# Side-chain swaps in a nanobody against a DUF5678 protein

The target is a DUF5678 domain-containing protein from Candidatus Desantisbacteria, possibly just one domain of it. The site combines helices, strands and their adjoining loops, and presents both hydrophobic and charged side chains.

Target sequence: MTKPRKKSKRISNAEWIRRHLGELVDKHVGKYAIVANGEVFIGQDPVVLEEEAIRKHPGAKLTGLPIPRREDFQCAL

Starting nanobody (VHH): QVQLVESGGGSVQAGGSLRLSCAASGSTFSLLLAGWFRQAPGKEREGVAALFTEDGRTYYANSVKGRFTVSLDNAKNTVYLQMNSLKPEDTALYYCAALALVKTDSGIEWFRDYWGQGTQVTVSA

In silico complex, binder last:
Amino acid sequence: MTKPRKKSKRISNAEWIRRHLGELVDKHVGKYAIVANGEVFIGQDPVVLEEEAIRKHPGAKLTGLPIPRREDFQCAL
Amino acid sequence: QVQLVESGGGSVQAGGSLRLSCAASGSTFSLLLAGWFRQAPGKEREGVAALFTEDGRTYYANSVKGRFTVSLDNAKNTVYLQMNSLKPEDTALYYCAALALVKTDSGIEWFRDYWGQGTQVTVSA
């Protein structure tokens, strides 16, 4: 499993989130997600996630999402 | 920044219908999720209906399933709530909400909640 998938470098972090939103909501409600270079970091503390994402992807653009409930937009910002 | 403006509220007798509209405008933005909430006096705000913009998947509160339909017109950036077979218990202030990203080139960007001012729906027996 060493050959990279055709990398979606043209897919934005926001588009990644859009495509995976259903899964995030179903499995990770109330958590935070940060996306960098096609990799997602999920957890309860957005500061910790930001630090991890920056360490693994230095210089990358980061996009974050407070994961909502299906019927609910209550998100910590 | 994104602004949401609701319209279409009003008074109707039980069994009637109303259609709410929520126009989204502002700087360049990307909608992720849009939907409707409501709050009756003395009660907590509750989710009514939501729509994922990518695939159009919808979610409804059990109390409105089969009666309400949420939809999105991408060309107009407008979210609708069609409310049929209205009941007195549907009386509430209805809010449009959206989870959206305003595009920037700097730092970390976060999807944020944007909320409208609300539109009143009153259903008389």
């Amino acid at each position: 499993m060493t050959k990279p998938r055709k990398k979606s470098k043209r897919i934005s972090n926001a588009e990644w989130i859009r495509r995976h939103l259903g899964e995030l909501v179903d499995k990770h409600v109330g958590k935070y997600a940060i996306v960098a270079n096609g990799e997602v970091f999920i957890g309860q503390d957005p500061v910790v996630l930001e630090e991890e994402a920056i360490r693994k992807h230095p210089g990358a653009k980061l996009t974050g999402l407070p994961i909502p409930r299906r019927e609910d937009f209550q998100c910590a910002l | 920044q994104v602004q949401l403006v609701e319209s279409g509220g009003g008074s109707v007798q039980a069994g009637g219908s109303l259609r709410l509209s929520c126009a989204a405008s502002g700087s360049t933005f990307s909608l992720l999720l849009a939907g409707w909430f409501r709050q009756a006096p003395g009660k907590e705000r509750e989710g009514v209906a939501a729509l994922f913009t990518e695939d159009g998947r919808t979610y409804y509160a059990n109390s409105v399933k089969g009666r309400f339909t949420v939809s999105l017109d991408n060309a107009k950036n407008t979210v609708y709530l069609q409310m049929n077979s209205l009941k007195p218990e549907d009386t509430a202030l209805y809010y449009c909400a959206a989870l959206a990203l305003v595009k920037t080139d700097s730092g970390i960007e976060w999807f944020r909640d944007y909320w409208g001012q609300g539109t009143q729906v009153t259903v008389s027996a």

All structures and binding effects here are computed, not measured. Residues are numbered sequentially along each chain, without an antibody numbering scheme. Swaps are always in the binder, and each candidate is compared with the parent, the best design so far.

At the start, the binder's CDR1 and CDR2 loops meet the target's helix around Arg18 and Leu21, while CDR3 pairs with the target's Leu62–Gly64 strand.

## Candidate 1

What does p.Phe52Ile/p.Glu54Thr, in CDR2, do?

Result: It is predicted to diminish binding, so the parent stays. Phe52 rests on target Leu21 and Val25, whereas the shorter Ile finds no steady partner. Thr54 keeps the contact with target Arg18 and adds a hydrogen bond to its backbone, but the pose shifts. Neither swap is tested alone.

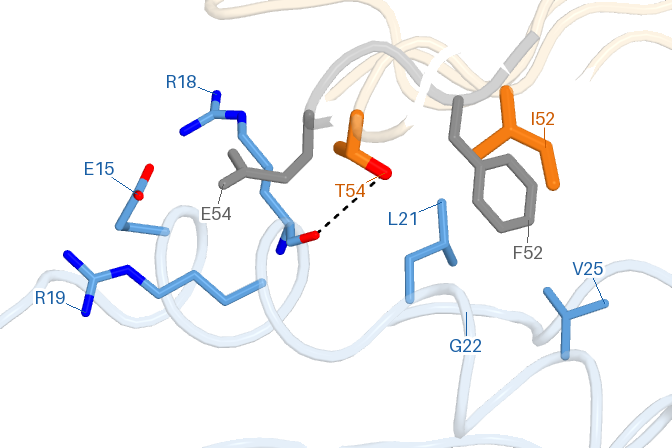
The p.Phe52Ile/p.Glu54Thr swaps near target Arg18, Leu21 and Val25, with old side chains gray, new ones orange and target residues blue. Each close-up shows one of several predicted models, with close polar atoms joined by dashes; some don't hold up in repeat predictions, and the text doesn't count them.

## Candidate 2

How does p.Phe52Trp fare in CDR2?

Result: It is computed to be unfavorable and is dropped. Trp keeps target Leu21 but trades Val25 for Arg18, and binder Leu32 loses target Ile17. The larger ring may fit this helix surface awkwardly.

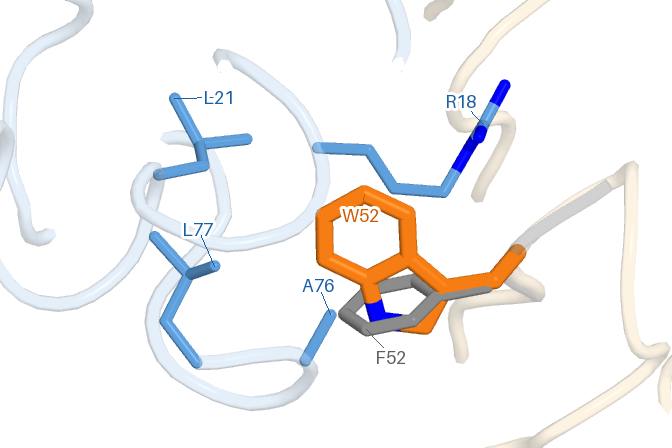
The p.Phe52Trp swap near target Arg18 and Leu21, with the old binder overlaid on the new pose.

## Candidate 3

What follows from p.Ser30Asp/p.Leu33Gln in CDR1?

Result: The pair is predicted to be tolerated, with no gain, and the parent stays. Ser30's hydrogen bond to target Arg18 gives way to Asp packing on Ala14. As the pose shifts, position 33 moves from target Pro68 to Phe73. The old and new contacts may roughly balance.

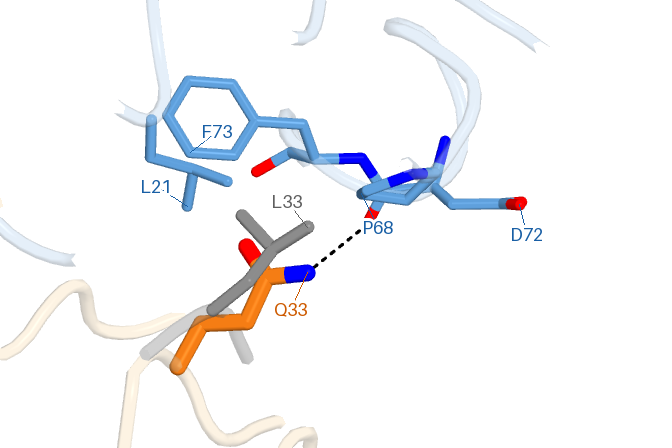
The p.Leu33Gln swap near target Pro68 and Phe73.

## Candidate 4

What happens with p.Leu32Ala/p.Phe52Met/p.Leu101Ile, one swap in each CDR?

Result: The trio is predicted to destabilize the complex greatly and is discarded. Ala32 gives up Leu's packing on target Ile17, Arg18, Leu21 and Leu65, only grazing Arg18. Met52 just brushes target Leu21 and Gly22, while position 101 leaves target Thr63 for Ala14 and Arg18. The shifted pose also brings binder Lys103 near the like-charged target Lys61. No single swap can be blamed.

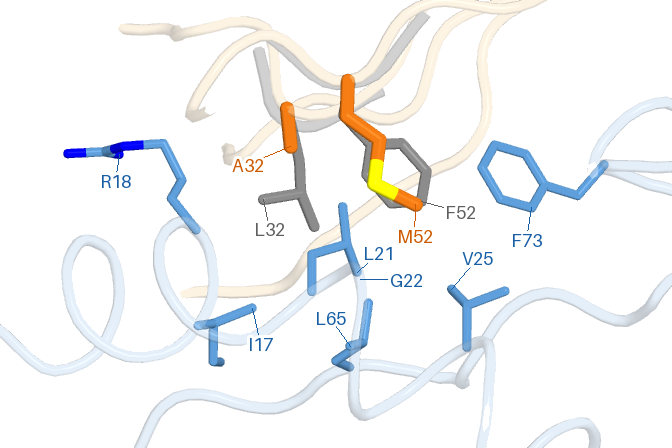
The p.Leu32Ala and p.Phe52Met swaps near target Ile17, Arg18, Leu21 and Val25.

## Candidate 5

How does p.Leu33Trp/p.Arg57Lys/p.Ala98Ile, also spanning all three CDRs, compare?

Result: It is inferior by the score, and the parent stands. The pose moves, and position 33 exchanges target Pro68 for Phe73 and Ala76. Lys57 and Ile98 lose their predecessors' faint contacts with target Gly22 and Phe73, respectively. Extra packing near the target's C-terminus seems not to compensate.

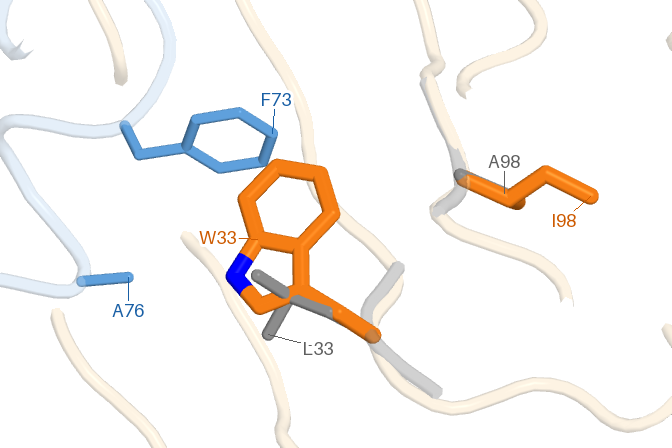
The p.Leu33Trp and p.Ala98Ile swaps near target Phe73 and Ala76, with the old binder overlaid on the new pose.

## Candidate 6

What is the effect of p.Phe52Leu/p.Gly107Arg, in CDR2 and CDR3?

Result: The pair is predicted to boost binding and becomes the parent. Gly107 hardly meets target Leu62, but Arg pairs with it backbone to backbone. Arg107 also packs on target Ile54 and Gly59 and hydrogen-bonds to the backbone of His57 and Ala60. Leu52 only grazes target Leu21 in the shifted pose. Tighter pairing along the strand may explain the gain, though neither swap is isolated.

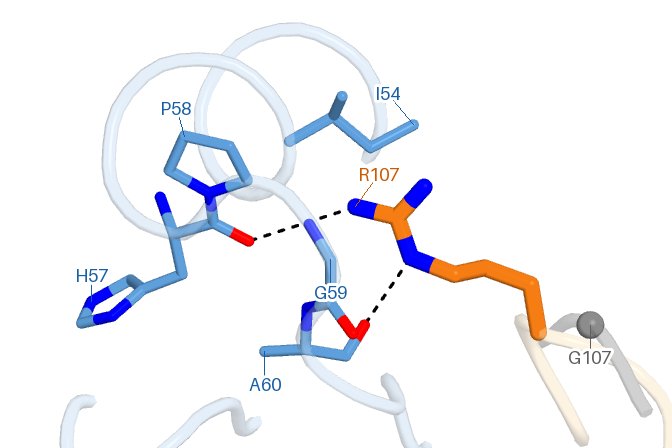
The p.Gly107Arg swap near target Ile54, His57, Gly59 and Ala60.

## Candidate 7

What does p.Glu54Trp/p.Ile108Leu, in CDR2 and CDR3, do?

Result: It is predicted to be damaging and is not kept. Trp54 removes a like-charge pairing with target Glu15 and packs on Glu15 and Arg18. Leu108 keeps Ile's partners, target Glu50 and Leu62. The cost may lie nearby, as binder Arg107 loses target Ile54 and Ala60, and binder Lys103 approaches target Lys61.

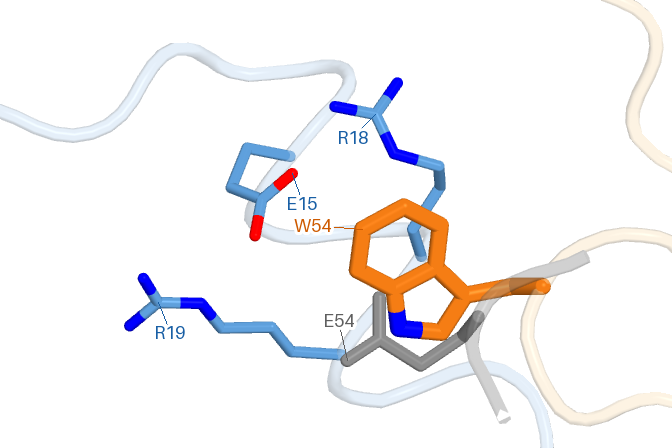
The p.Glu54Trp swap near target Glu15 and Arg18.

## Candidate 8

What comes of p.Leu32Trp/p.Thr53Trp/p.Ile108Tyr, an aromatic ring in each CDR?

Result: The combination is computed to be highly unfavorable, so the parent remains. Trp32 retains target Ile17 and Arg18 but not Leu21 or Leu65. Trp53 loses Thr's light touch on target Arg18, while Tyr108 keeps target Glu50 and Leu62. Binder Leu99 and Leu101 also lose packing, suggesting that the added bulk disturbs CDR3.

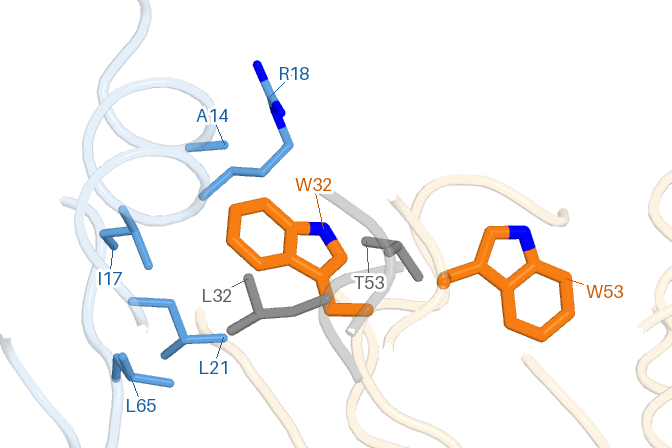
The p.Leu32Trp and p.Thr53Trp swaps near target Ile17, Arg18, Leu21 and Leu65.

## Candidate 9

How does p.Leu32Ala/p.Phe111Pro, in CDR1 and CDR3, fare?

Result: It is predicted to diminish binding sharply and is dropped. Phe111 lies against target Ala14, Ile17, Thr63 and Leu65 and pairs with the Gly64 backbone. Pro keeps only Thr63, having neither an aromatic ring nor a backbone NH to donate. Ala32 merely skims target Arg18 and Leu21.

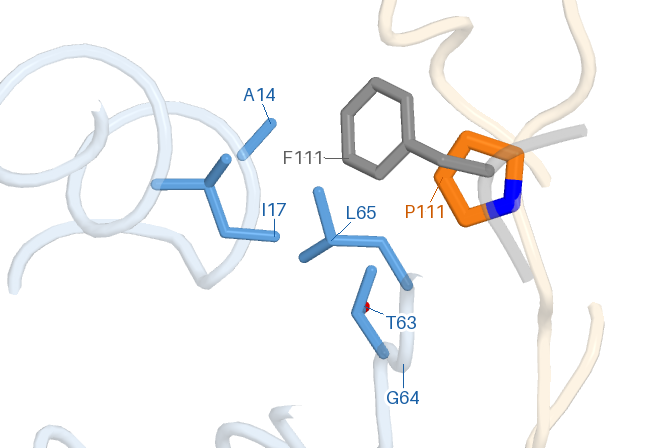
The p.Phe111Pro swap near target Ala14, Ile17, Thr63, Gly64 and Leu65.

## Candidate 10

What does p.Leu32Ala do alone in CDR1?

Result: The swap is predicted to be neutral, and the parent stays. Ala keeps target Arg18 but releases Ile17, Leu21 and Leu65. Perhaps compensating, binder Leu99 reaches target Leu21 and binder Glu54 forms a salt bridge with target Arg18. This points to Pro111 as the main liability in candidate 9.

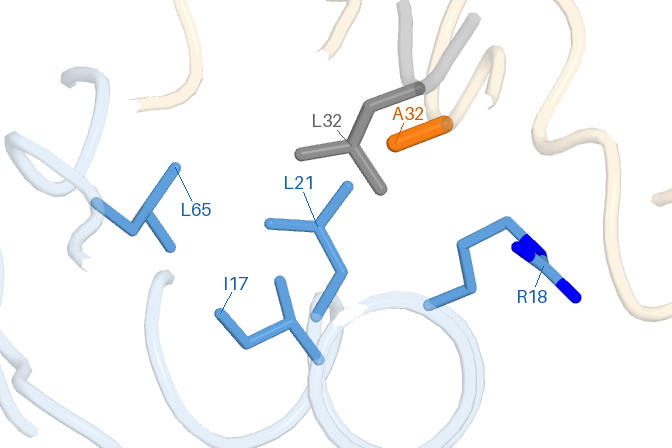
The p.Leu32Ala swap near target Ile17, Arg18, Leu21 and Leu65.

## Candidate 11

What happens with p.Thr28Ser/p.Glu54Gly/p.Thr104Ser, which shrinks a residue in each CDR?

Result: The trio is predicted to stabilize the complex and is carried forward. Position 28 has no steady partner either way, and Ser104 keeps its backbone hydrogen bond to target Lys61. Gly54 gives up most contact with target Arg18 but removes the negative charge beside Glu15. Binder Arg57 gains a salt bridge with target Asp26. Charge relief may contribute, but it cannot be the whole story, since candidate 7 also removes that charge.

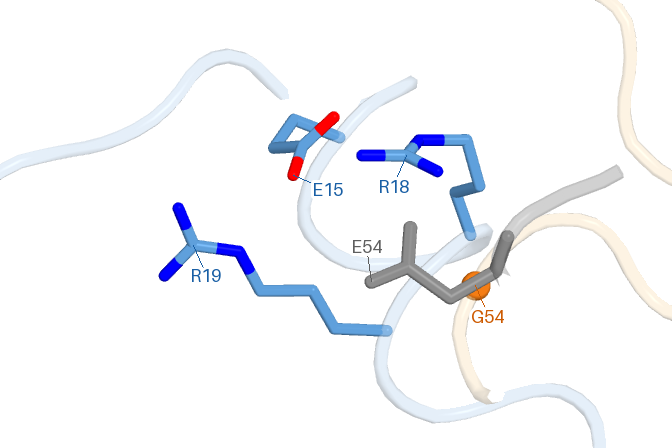
The p.Glu54Gly swap near target Glu15 and Arg18.

## Candidate 12

What is the effect of p.Arg107Ile in CDR3?

Result: It is predicted to be tolerated, without displacing the parent. Ile loses Arg's contacts with target Gly59 and Ala60 but preserves the backbone pairing with Leu62. Binder Trp110 gains a hydrogen bond to target Glu50. The arginine side chain appears dispensable.

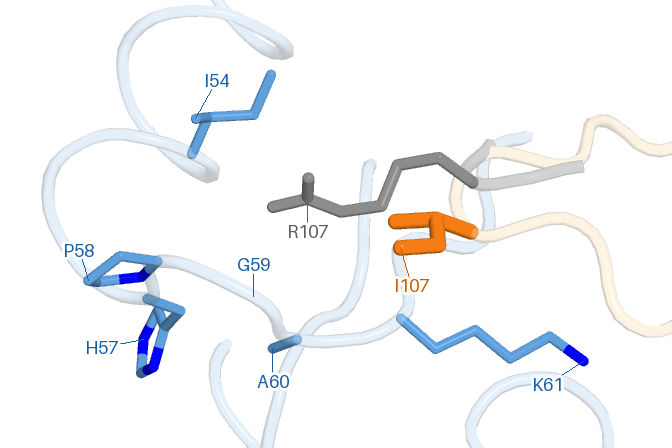
The p.Arg107Ile swap near target Gly59, Ala60 and Lys61.

## Candidate 13

How does p.Arg107Pro compare at the same position?

Result: It is level with the parent by the score and is not adopted. Pro likewise gives up target Gly59 and Ala60 while keeping the Leu62 backbone bond. Because proline has no NH, that bond presumably uses its carbonyl, which every residue can supply.

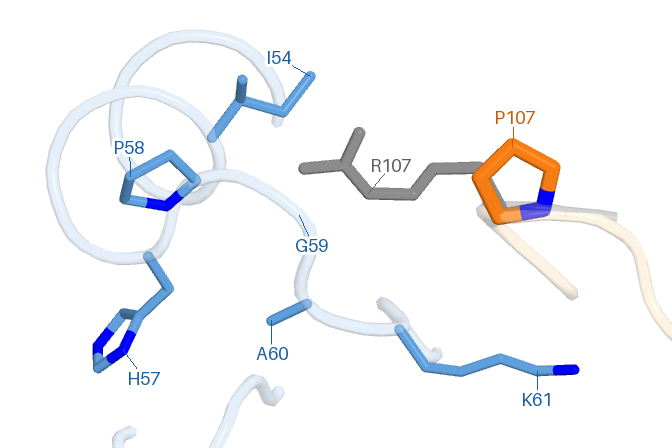
The p.Arg107Pro swap near target Gly59, Ala60 and Lys61.

## Candidate 14

What follows from p.Leu32Trp/p.Arg107Thr, in CDR1 and CDR3?

Result: The pair is predicted to be severely damaging and is discarded. Thr107 keeps only the bond to target Leu62, as Ile and Pro do. Trp32 leaves target Ile17, Leu21 and Leu65 for Ala14 and Glu15, retaining Arg18. The pose shifts, and binder Arg57 loses its salt bridge. Given the tolerance at 107, Trp32 is the likelier cause.

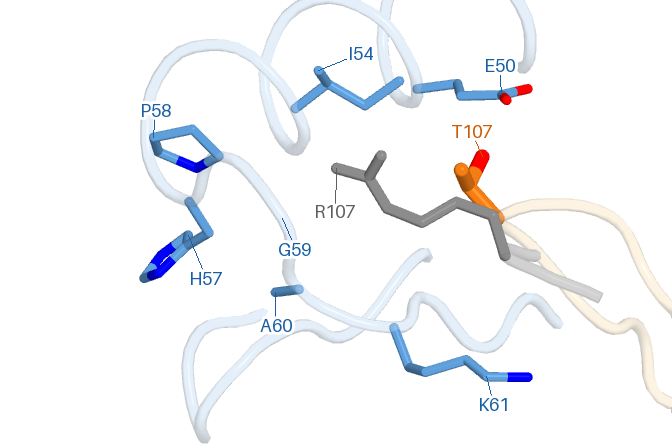
The p.Arg107Thr swap near target Gly59, Ala60 and Lys61.

## Candidate 15

What does p.Arg57Lys/p.Phe111Met, in CDR2 and CDR3, do?

Result: It is far inferior by the score, leaving the parent in place. Lys57 stays positive yet loses Arg's packing on target Gly22 and its salt bridge to Asp26. Met111 keeps Phe's partners except target Thr63, and binder Leu32 loses target Leu21 and Leu65. Shape may matter beyond charge and hydrophobicity, though the two effects cannot be separated.

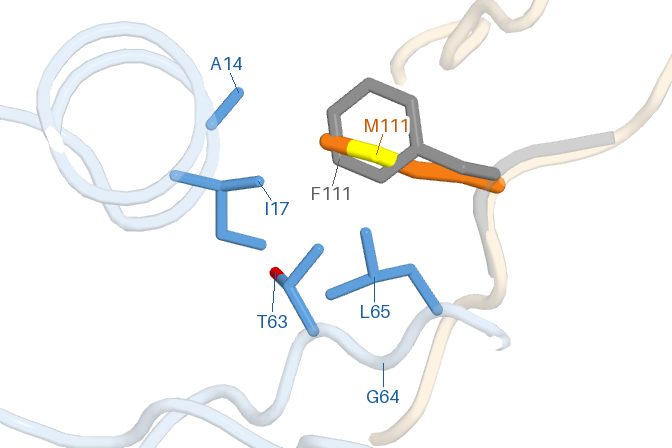
The p.Phe111Met swap near target Ala14, Ile17, Thr63 and Leu65.

## Candidate 16

How does p.Leu32Phe fare in CDR1?

Result: The swap is predicted to destabilize the complex and is dropped. Phe keeps target Ile17 and Arg18 but exchanges Leu21 and Leu65 for Ala14, which binder Phe111 now loses. A ring at 32 may compete with CDR3 for space, which would also fit both Trp32 candidates.

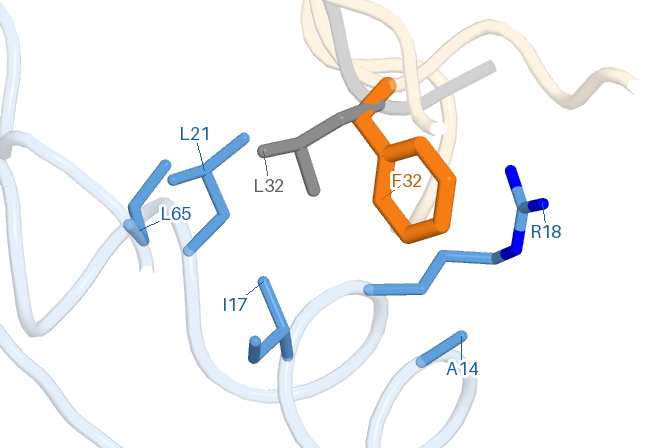
The p.Leu32Phe swap near target Ala14, Ile17, Arg18, Leu21 and Leu65.

## Candidate 17

What comes of p.Tyr59Asn/p.Asp105Tyr, in CDR2 and CDR3?

Result: No clear change in binding is predicted, and the parent stays. Asn59 loses Tyr's packing on target Phe73 and Gln74, and Tyr105 loses Asp's faint contact with target Lys61. Binder Phe37 replaces binder Ala50 against target Phe73. These contacts appear peripheral.

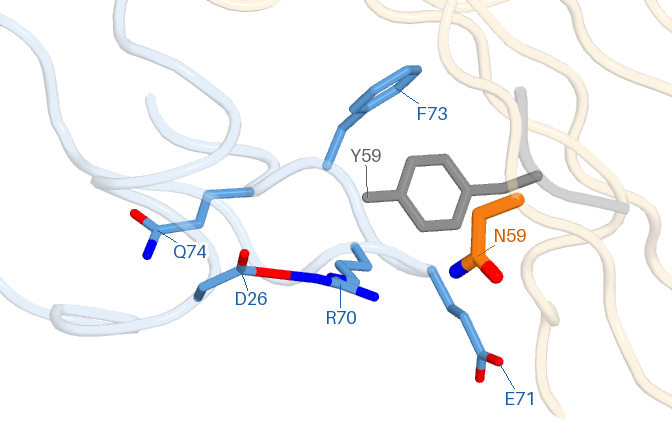
The p.Tyr59Asn swap near target Phe73 and Gln74.

## Candidate 18

What does p.Leu32Ala do in the current parent?

Result: Here it is predicted to be advantageous, and it is kept. Leu's packing on target Ile17, Arg18, Leu21 and Leu65 dwindles to light touches on Arg18 and Leu21. Nothing is gained elsewhere, so the contacts do not explain the improvement. The same swap is neutral in candidate 10, suggesting that its value depends on the changes from candidate 11.

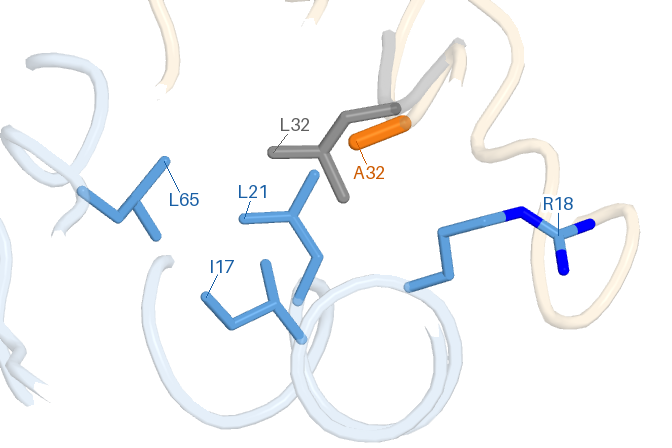
The p.Leu32Ala swap near target Ile17, Arg18, Leu21 and Leu65.

## Candidate 19

What is the effect of p.Arg57Pro in CDR2?

Result: It is computed to be unfavorable, so the parent stands. Pro loses both the packing on target Gly22 and the salt bridge to Asp26. Binder Leu31 and Thr53 also lose backbone hydrogen bonds to target Arg18, suggesting that Arg57 helps seat both loops on the helix.

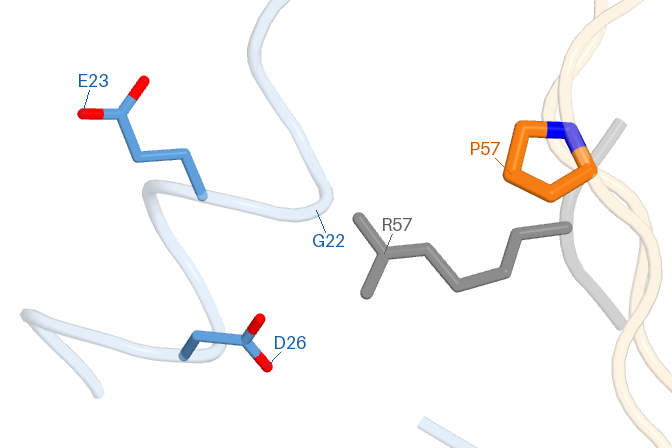
The p.Arg57Pro swap near target Gly22, Glu23 and Asp26.

## The final design

Candidate 18 is the best overall, carrying p.Thr28Ser/p.Leu32Ala/p.Phe52Leu/p.Glu54Gly/p.Thr104Ser/p.Gly107Arg. It is far superior to the start by the score, and its interface is predicted with confidence.

Final sequence: QVQLVESGGGSVQAGGSLRLSCAASGSSFSLALAGWFRQAPGKEREGVAALLTGDGRTYYANSVKGRFTVSLDNAKNTVYLQMNSLKPEDTALYYCAALALVKSDSRIEWFRDYWGQGTQVTVSA

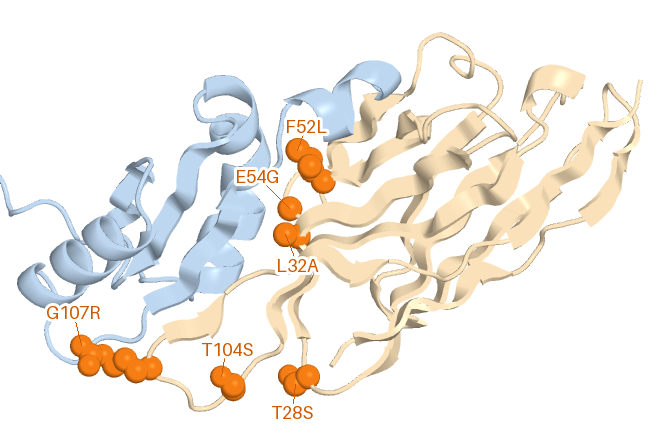
The whole final complex, with the target pale blue, the binder pale orange and side chains that differ from the start as orange spheres.

## What this target wants

The predictions favor a CDR3 that pairs with the target's Leu62–Gly64 strand through the backbone of binder residues 107, 109 and 111. Position 107 accepts Arg, Ile or Pro, while position 111 appears to need Phe against target Ala14, Ile17, Thr63 and Leu65. Binder Trp110 covers a hydrophobic patch including target Tyr32, Ile34, Pro46 and Pro66, and binder Glu109 forms a salt bridge with target Lys61, though neither is ever varied.

Along the helix, the predictions favor binder Arg57 opposite target Asp26, with binder Leu31 and Thr53 hydrogen-bonding to target Arg18. Small Ala suits binder position 32, while Leu52 and Gly54 are supported only in combination with other swaps.

They disfavor aromatic rings at binder position 32, Trp at 52, and Pro at 57 or 111. Lys57 and Met111 are also suspect, although neither is tested alone.